# Designing a minibinder against CsgH

The target is CsgH from Cupriavidus, a chaperone in curli-like amyloid fiber formation: MQADMNLQVWLDIQSANGTAQIAPYVASAHEAELQYEVKVSTRSGNAASSAAQAGTVHVVPGQPVRVSTLTVAPHPAAVCEVGLVLRQGMTVLGRYKLDCSGRK

The starting design is a 78-residue minibinder: SDEEFEATITPDDSKEEIERKIRELVRKLREAGRKEGELVILSSDPHMIYFVLKTAPKYGLEVIPQYGSDRFRVLLQN

This is the structural model for those sequences.
Amino acid sequence: MQADMNLQVWLDIQSANGTAQIAPYVASAHEAELQYEVKVSTRSGNAASSAAQAGTVHVVPGQPVRVSTLTVAPHPAAVCEVGLVLRQGMTVLGRYKLDCSGRK
Amino acid sequence: SDEEFEATITPDDSKEEIERKIRELVRKLREAGRKEGELVILSSDPHMIYFVLKTAPKYGLEVIPQYGSDRFRVLLQN
């Protein structure tokens, strides 16, 4: 049975010295091993870049897990987006578009 | 105004104080007949963030996923 995960997803963004570390977090009401795909995309003027990571994370109830850490340099001033896909086996549990732009 | 319907959680807040702030937001929304409010979480501690996001629904606030900011839009249930 596909688990009713009650997933919570958010970004932690830490900026220092002209770079930003971007870390998606996930928390679940149920223990699970999740497969993830993360892609960060940035665009500033005519320059565009992307990076992607994939892997697995083990989540336990009550313990938020940092899915991955991505570094963008310089700190994005225009457009930054993190795409996150979470799966359990063959089942997609969620697709998330997370804003990492340097807005106020 | 809209600032009246937000609760700000600081890194120094105890769990009891967080719950009180959430309950106060719920009461203000209900008294005003409003459904939408905001939670502002001024902490990078993932355990505190998770506690706030998990606790709000216990008091009838659905947390709308908002990403890349310290503001979380909430909807009053019933």
């Amino acid at each position: 049975m596909q688990a009713d995960m009650n997933l919570q997803v958010w970004l932690d963004i830490q900026s220092a010295n002209g770079t930003a570390q971007i870390a998606p977090y996930v928390a679940s009401a149920h223990e699970a091993e999740l497969q993830y795909e993360v892609k960060v995309s940035t665009r500033s003027g005519n320059a565009a870049s992307s990076a992607a990571q994939a892997g697995t994370v083990h989540v336990v109830p009550g313990q938020p897990v940092r899915v991955s850490t991505l570094t963008v340099a310089p700190h994005p001033a225009a457009v930054c987006e993190v795409g996150l896909v979470l799966r359990q086996g063959m089942t997609v549990l969620g697709r998330y578009k997370l804003d990492c732009s340097g807005r106020k | 105004s809209d600032e009246e319907f937000e609760a700000t959680i600081t890194p120094d807040d105890s769990k009891e104080e967080i719950e009180r702030k959430i309950r106060e937001l719920v009461r203000k929304l209900r008294e005003a007949g409003r459904k939408e409010g905001e939670l502002v979480i001024l902490s990078s501690d993932p355990h505190m963030i998770y506690f706030v996001l998990k606790t709000a629904p216990k008091y009838g606030l659905e947390v709308i996923p908002q990403y890349g900011s310290d503001r979380f839009r909430v909807l009053l249930q019933n």

The site lies mostly on the target's strands. From the binder's second helix, Pro46 rests on target Tyr25 and Pro64, His47 on Pro64, Ile49 on Trp10, and Leu53 on Gln8 and Trp10, while Tyr50 spans Gln8, Ala27, Gly62 and Pro64. From the binder's third strand, Tyr67 meets target Val9 and Leu98.

All structures and binding effects described here are computed, not measured in a laboratory. Each mutant is built on and compared with the current lead, the best design so far.

## P46N, I49L and Y50Q

Could these substitutions give the binder a tighter hold on the target?

Prediction: No, a much looser hold is expected, and the starting design remains the lead.

The model cannot place this mutant reliably, so its new contacts are unknown. Amides replace two binder rings that lie against target Pro64, which may remove useful nonpolar surface, but the contact with target Trp10 is edited too.

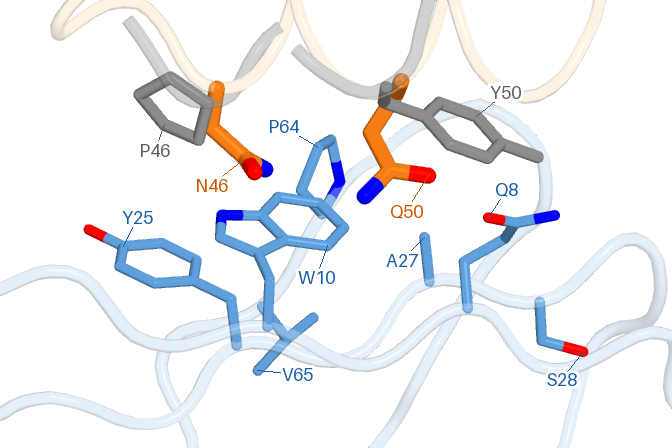
Y50Q and P46N, overlaid on the lead's pose near target Tyr25, Ala27 and Pro64, with old side chains gray, new ones orange and target residues blue. In every panel, a dashed line is a polar contact in that particular model; only those that persist from model to model count as bonds in the text.

## Y50H and L53M

Would you keep this mutant or drop it?

Prediction: Drop it; modelled binding suffers.

Binder Tyr50 and Leu53 both touch target Gln8 in the lead. Histidine is a smaller ring and methionine a more flexible chain, so they may cover this patch less well, though no dependable pose confirms it.

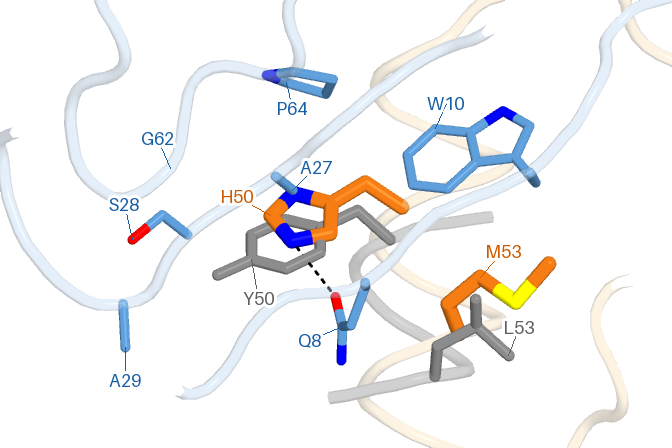
Y50H and L53M beside target Gln8, Trp10 and Pro64.

## S44D, L53M and Y67F

Do these substitutions raise, lower or preserve binding?

Prediction: They lower computed binding, so the lead stays.

Binder Ser44, in a loop, grazes target Asp12 and Gln14, so an aspartate there could meet charge repulsion. The binder also loses Leu53's branched shape and Tyr67's hydroxyl. With the mutant's placement uncertain, the cause stays open.

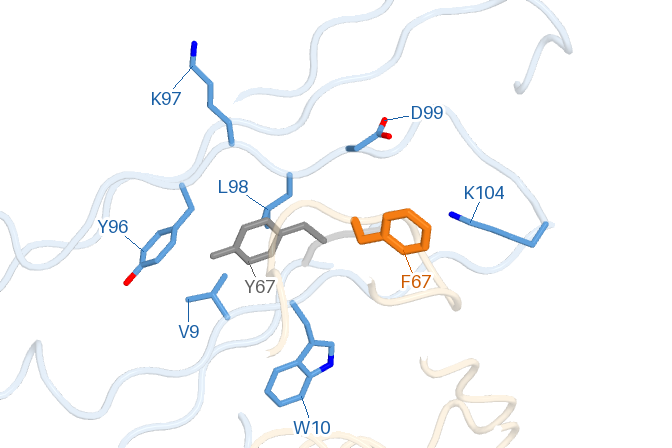
Y67F with target Val9, Tyr96 and Leu98.

## P46R, Y50A and Y67I

Could this combination tighten the binder's hold?

Prediction: No, the modelled hold is far looser, and the mutant is set aside.

No trustworthy complex emerges. Alanine probably cannot span the patch that binder Tyr50 covers, and arginine puts a long, charged chain where compact Pro46 meets target Tyr25. The share due to Y67I is unknown.

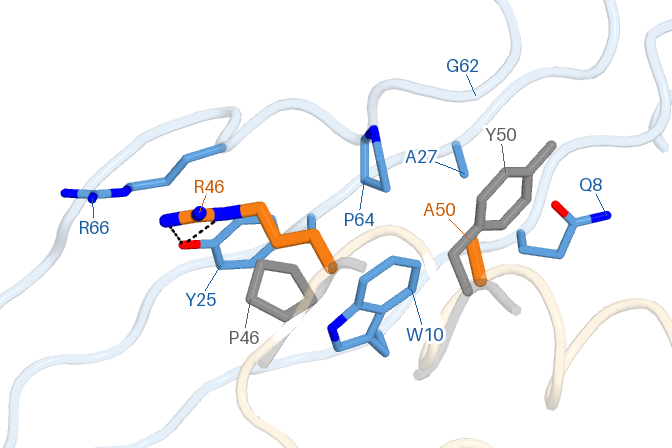
Y50A and P46R near target Tyr25, Ala27 and Pro64.

## S44R and L53E

Would you keep this pair or drop it?

Prediction: Drop it; predicted binding suffers badly.

Binder Leu53 lies against the indole side chain of target Trp10. Burying glutamate there would plausibly strip water from a charge without supplying a partner. The mutant's pose is unresolved, however, and S44R may contribute.

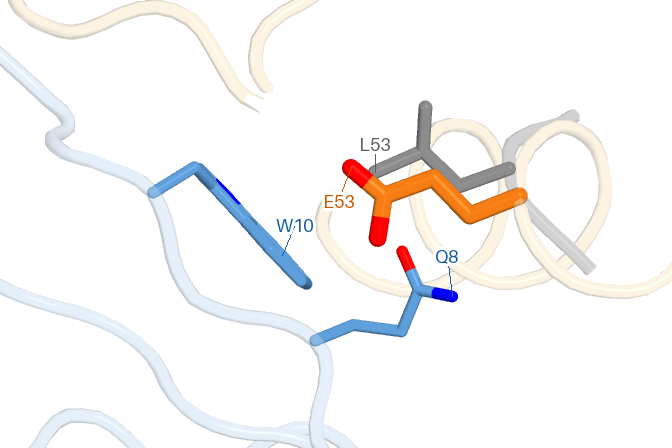
L53E, overlaid on the lead's pose, with target Gln8 and Trp10.

## P46K, H47L and L53A

Is binding raised, lowered or preserved by these substitutions?

Prediction: It is sharply lowered in the model, so none is retained.

Binder Pro46 and His47 share target Pro64, while Leu53 reaches target Gln8 and Trp10. Altering all three may weaken the helix's footing at separate points, though the new contacts cannot be read reliably.

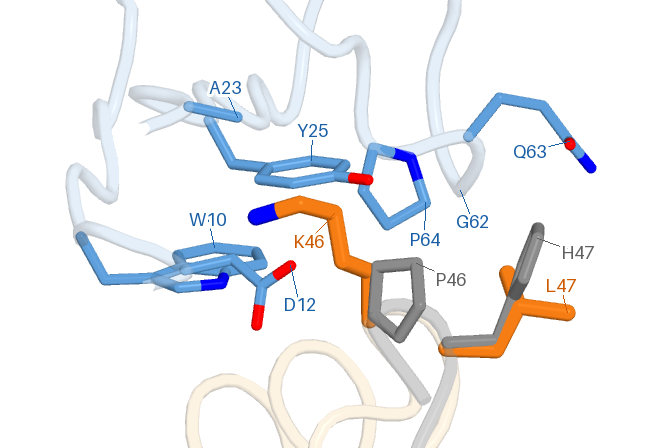
P46K and H47L, overlaid on the lead's pose, near target Tyr25 and Pro64.

## I49L and L53I

Could exchanging these isomers give a tighter hold?

Prediction: No, a far looser hold is expected, and the lead is unchanged.

Both original side chains touch target Trp10, and the mutant finds no convincing pose. Size and hydrophobicity are conserved while the branch points move, suggesting that shape matters here. Isoleucine also suits a helix less well than leucine, which could count at binder position 53.

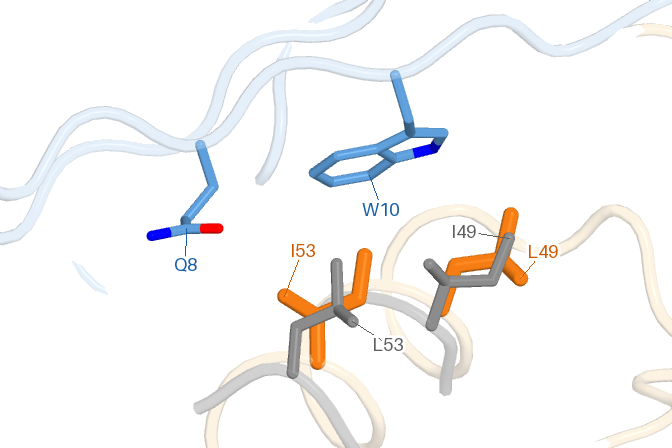
L53I and I49L beside target Gln8 and Trp10.

## Y67L and G68K

Would you keep these substitutions or drop them?

Prediction: Either way; computed binding hardly shifts, so the starting design stays the lead.

Binder position 67 trades its packing against target Val9 and Leu98 for a backbone hydrogen bond with target Asp99. Binder Lys68 leans on Asp99, which glycine only brushed. Gains and losses may cancel, and the tyrosine ring appears dispensable.

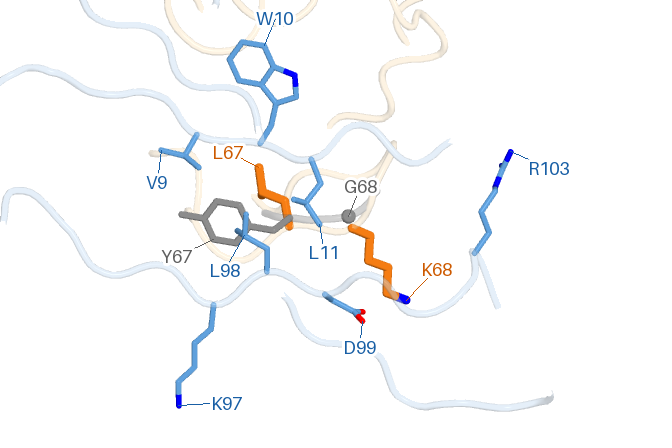
Y67L and G68K with target Val9, Leu98 and Asp99.

## P46L and Y50E

Does this pair raise, lower or preserve binding?

Prediction: It greatly lowers modelled binding and is discarded.

Both original residues contact target Pro64. Leucine stays nonpolar but lacks proline's rigidity, while glutamate replaces an aromatic face with a charge. Either could spoil the fit, and the model offers no firm placement to distinguish them.

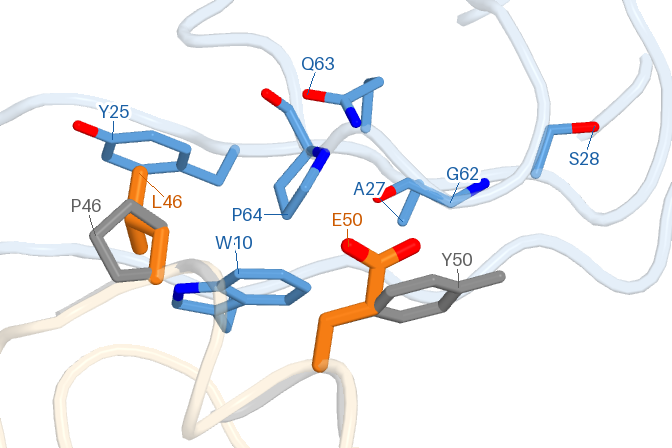
Y50E and P46L, overlaid on the lead's pose, near target Tyr25, Gly62 and Pro64.

## S44Y and Y50F

Could these aromatic substitutions strengthen the hold?

Prediction: No, the predicted hold is looser, and the lead stands.

Phenylalanine retains the ring that meets target Ala27 and Pro64, yet the mutant's pose is uncertain. The missing hydroxyl may matter, or a bulky binder Tyr44 may fit poorly near target Asp12 and Gln14.

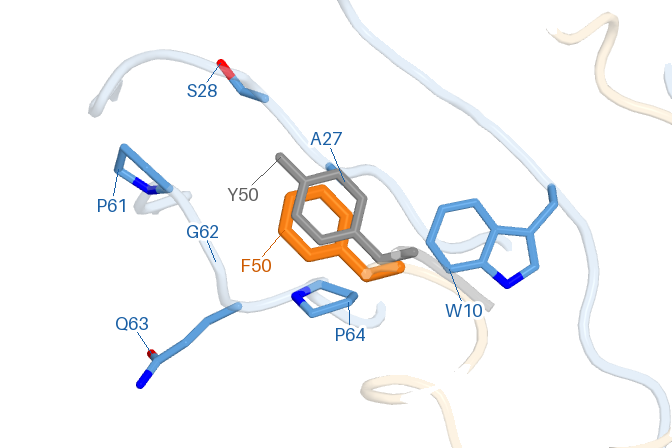
Y50F beside target Ala27, Gly62 and Pro64.

## I49V and Y67G

Would you keep this mutant or drop it?

Prediction: Keep it; modelled binding improves, and it becomes the current lead.

Binder Val49 maintains the contact with target Trp10, with isoleucine's branching but one less carbon. Binder Gly67 gives up the tyrosine's packing and only skims target Leu11, Ile13, Leu98 and Asp99. These contacts do not readily explain the gain. Smaller residues may let the binder settle differently, but neither substitution can be credited alone.

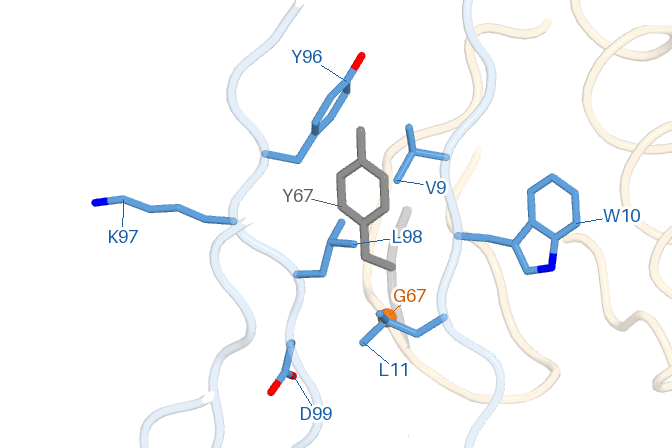
Y67G with target Val9, Leu11, Leu98 and Asp99.

## Y50F, L53F and Q66R

Do these substitutions raise, lower or preserve binding?

Prediction: They lower computed binding steeply, so the lead with I49V and Y67G stays.

In that lead, binder Tyr50 and Leu53 both touch target Trp10, and binder Gln66 just reaches target Leu98. A ring at position 53 might crowd the tryptophan, but without a reliable pose the other substitutions remain suspects.

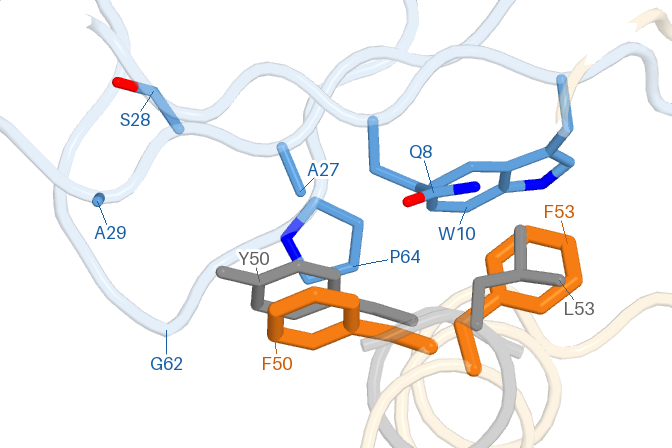
Y50F and L53F near target Gln8, Trp10 and Pro64.

## S44I, V49F and Q66H

Could this set give the binder a tighter hold?

Prediction: No, a much looser hold is expected, and the set is dropped.

Isoleucine cannot make the side-chain hydrogen bond that binder Ser44 now offers target Gln14, and phenylalanine may be too large for binder Val49's place against target Trp10. The model settles on no clear arrangement, and Q66H's role is unknown.

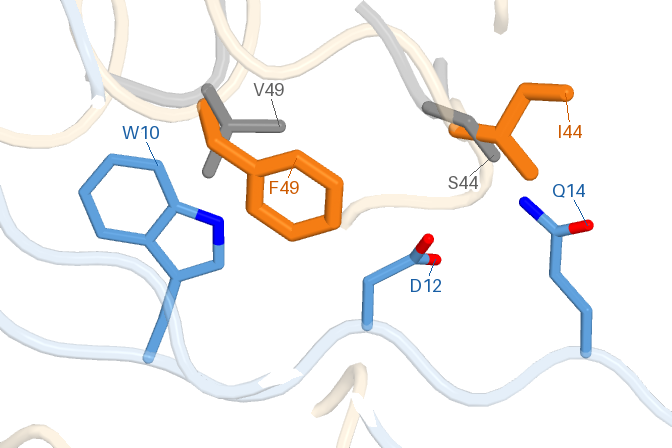
S44I and V49F with target Trp10, Asp12 and Gln14.

## Y50E, G68E and F72Q

Would you keep this combination or drop it?

Prediction: Drop it; predicted binding suffers severely.

Binder Tyr50 and Phe72, the latter on the fourth strand, both lie against target Trp10 in the lead. Losing both rings probably uncovers it, and binder Glu68 could repel target Asp99. The mutant's own contacts are too uncertain to check.

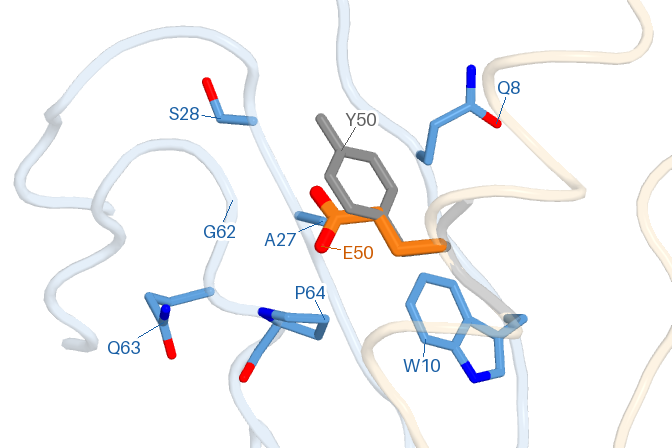
Y50E, overlaid on the lead's pose, near target Trp10, Ala27 and Pro64.

## Q66I, S69N and D70R

Is binding raised, lowered or preserved by these substitutions?

Prediction: It is greatly raised in the model, and this mutant becomes the current lead.

Binder loop residues Ser69 and Asp70 make no lasting target contact. In their place, Asn69 rests on target Ile13 and hydrogen-bonds to its backbone, while Arg70 lies against target Trp10, bonds backbone to backbone with Leu11 and forms a salt bridge with Asp12. Binder position 66 goes from grazing target Leu98 to a backbone hydrogen bond with Asp99.

Arginine plausibly suits this spot because its long chain can cover an aromatic ring while its positive tip meets an acid, though no mutant isolates it. Together, the gains apparently outweigh the lost contacts of binder Ser44, His47 and Tyr50 with target Gln14, Pro64 and Trp10, respectively.

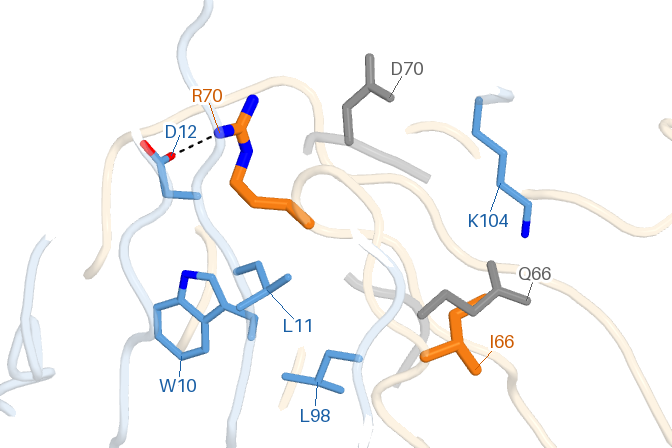
Q66I and D70R with target Trp10, Leu11, Asp12 and Leu98.

## S44A, N69G and F72H

Could these substitutions tighten the binder's hold?

Prediction: No, the modelled hold is far looser, and the lead stands.

Binder Gly69 loses asparagine's hydrogen bond and packing with target Ile13, and binder His72 only brushes target Trp10. Binder Ala44, like the serine, makes little contact. Although unedited, binder Arg70 loses its bonds to target Leu11 and Asp12, suggesting that its neighbors help position it. Binder His47 and Tyr50 regain target Pro64 and Trp10, respectively, which seems not to compensate.

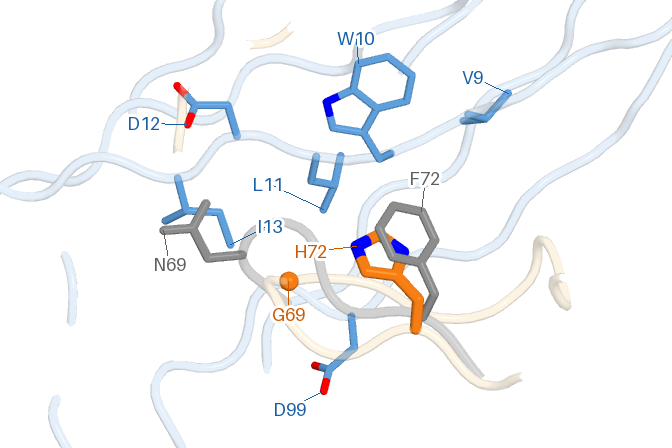
N69G and F72H near target Trp10, Leu11 and Ile13.

## What CsgH wants from a binder

The best design carries I49V, Q66I, Y67G, S69N and D70R. Its interface is modelled with confidence, and it is predicted to bind far better than the starting design.

Its sequence is: SDEEFEATITPDDSKEEIERKIRELVRKLREAGRKEGELVILSSDPHMVYFVLKTAPKYGLEVIPIGGNRRFRVLLQN

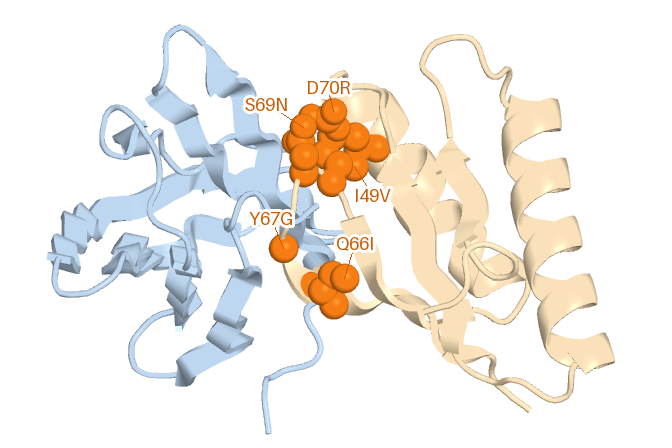
The whole final complex, with the target pale blue, the binder pale orange and side chains that differ from the start as orange spheres.

The predictions favor closely fitted cover for target Trp10, supplied by binder Val49, Leu53, Phe72 and the long chain of Arg70. Beside it, they favor compact binder Pro46 and aromatic Tyr50 against the patch around target Pro64, with binder Pro65 resting on target Val9 and Tyr96.

They also favor a binder strand and loop that come close enough for backbone hydrogen bonds, from Ile66 and Gly68 to target Asp99 and from Arg70 to target Leu11. Binder position 67 needs no side chain, position 69 appears to suit an amide that reaches target Ile13, and position 70 a positive charge facing target Asp12.

The predictions argue against acids or alanine at binder positions 50 and 53, replacing Pro46, adding bulk or moving branch points at 49 and 53, and giving up Asn69 and Phe72. Because every mutant combines substitutions, these preferences are inferences about residues working together.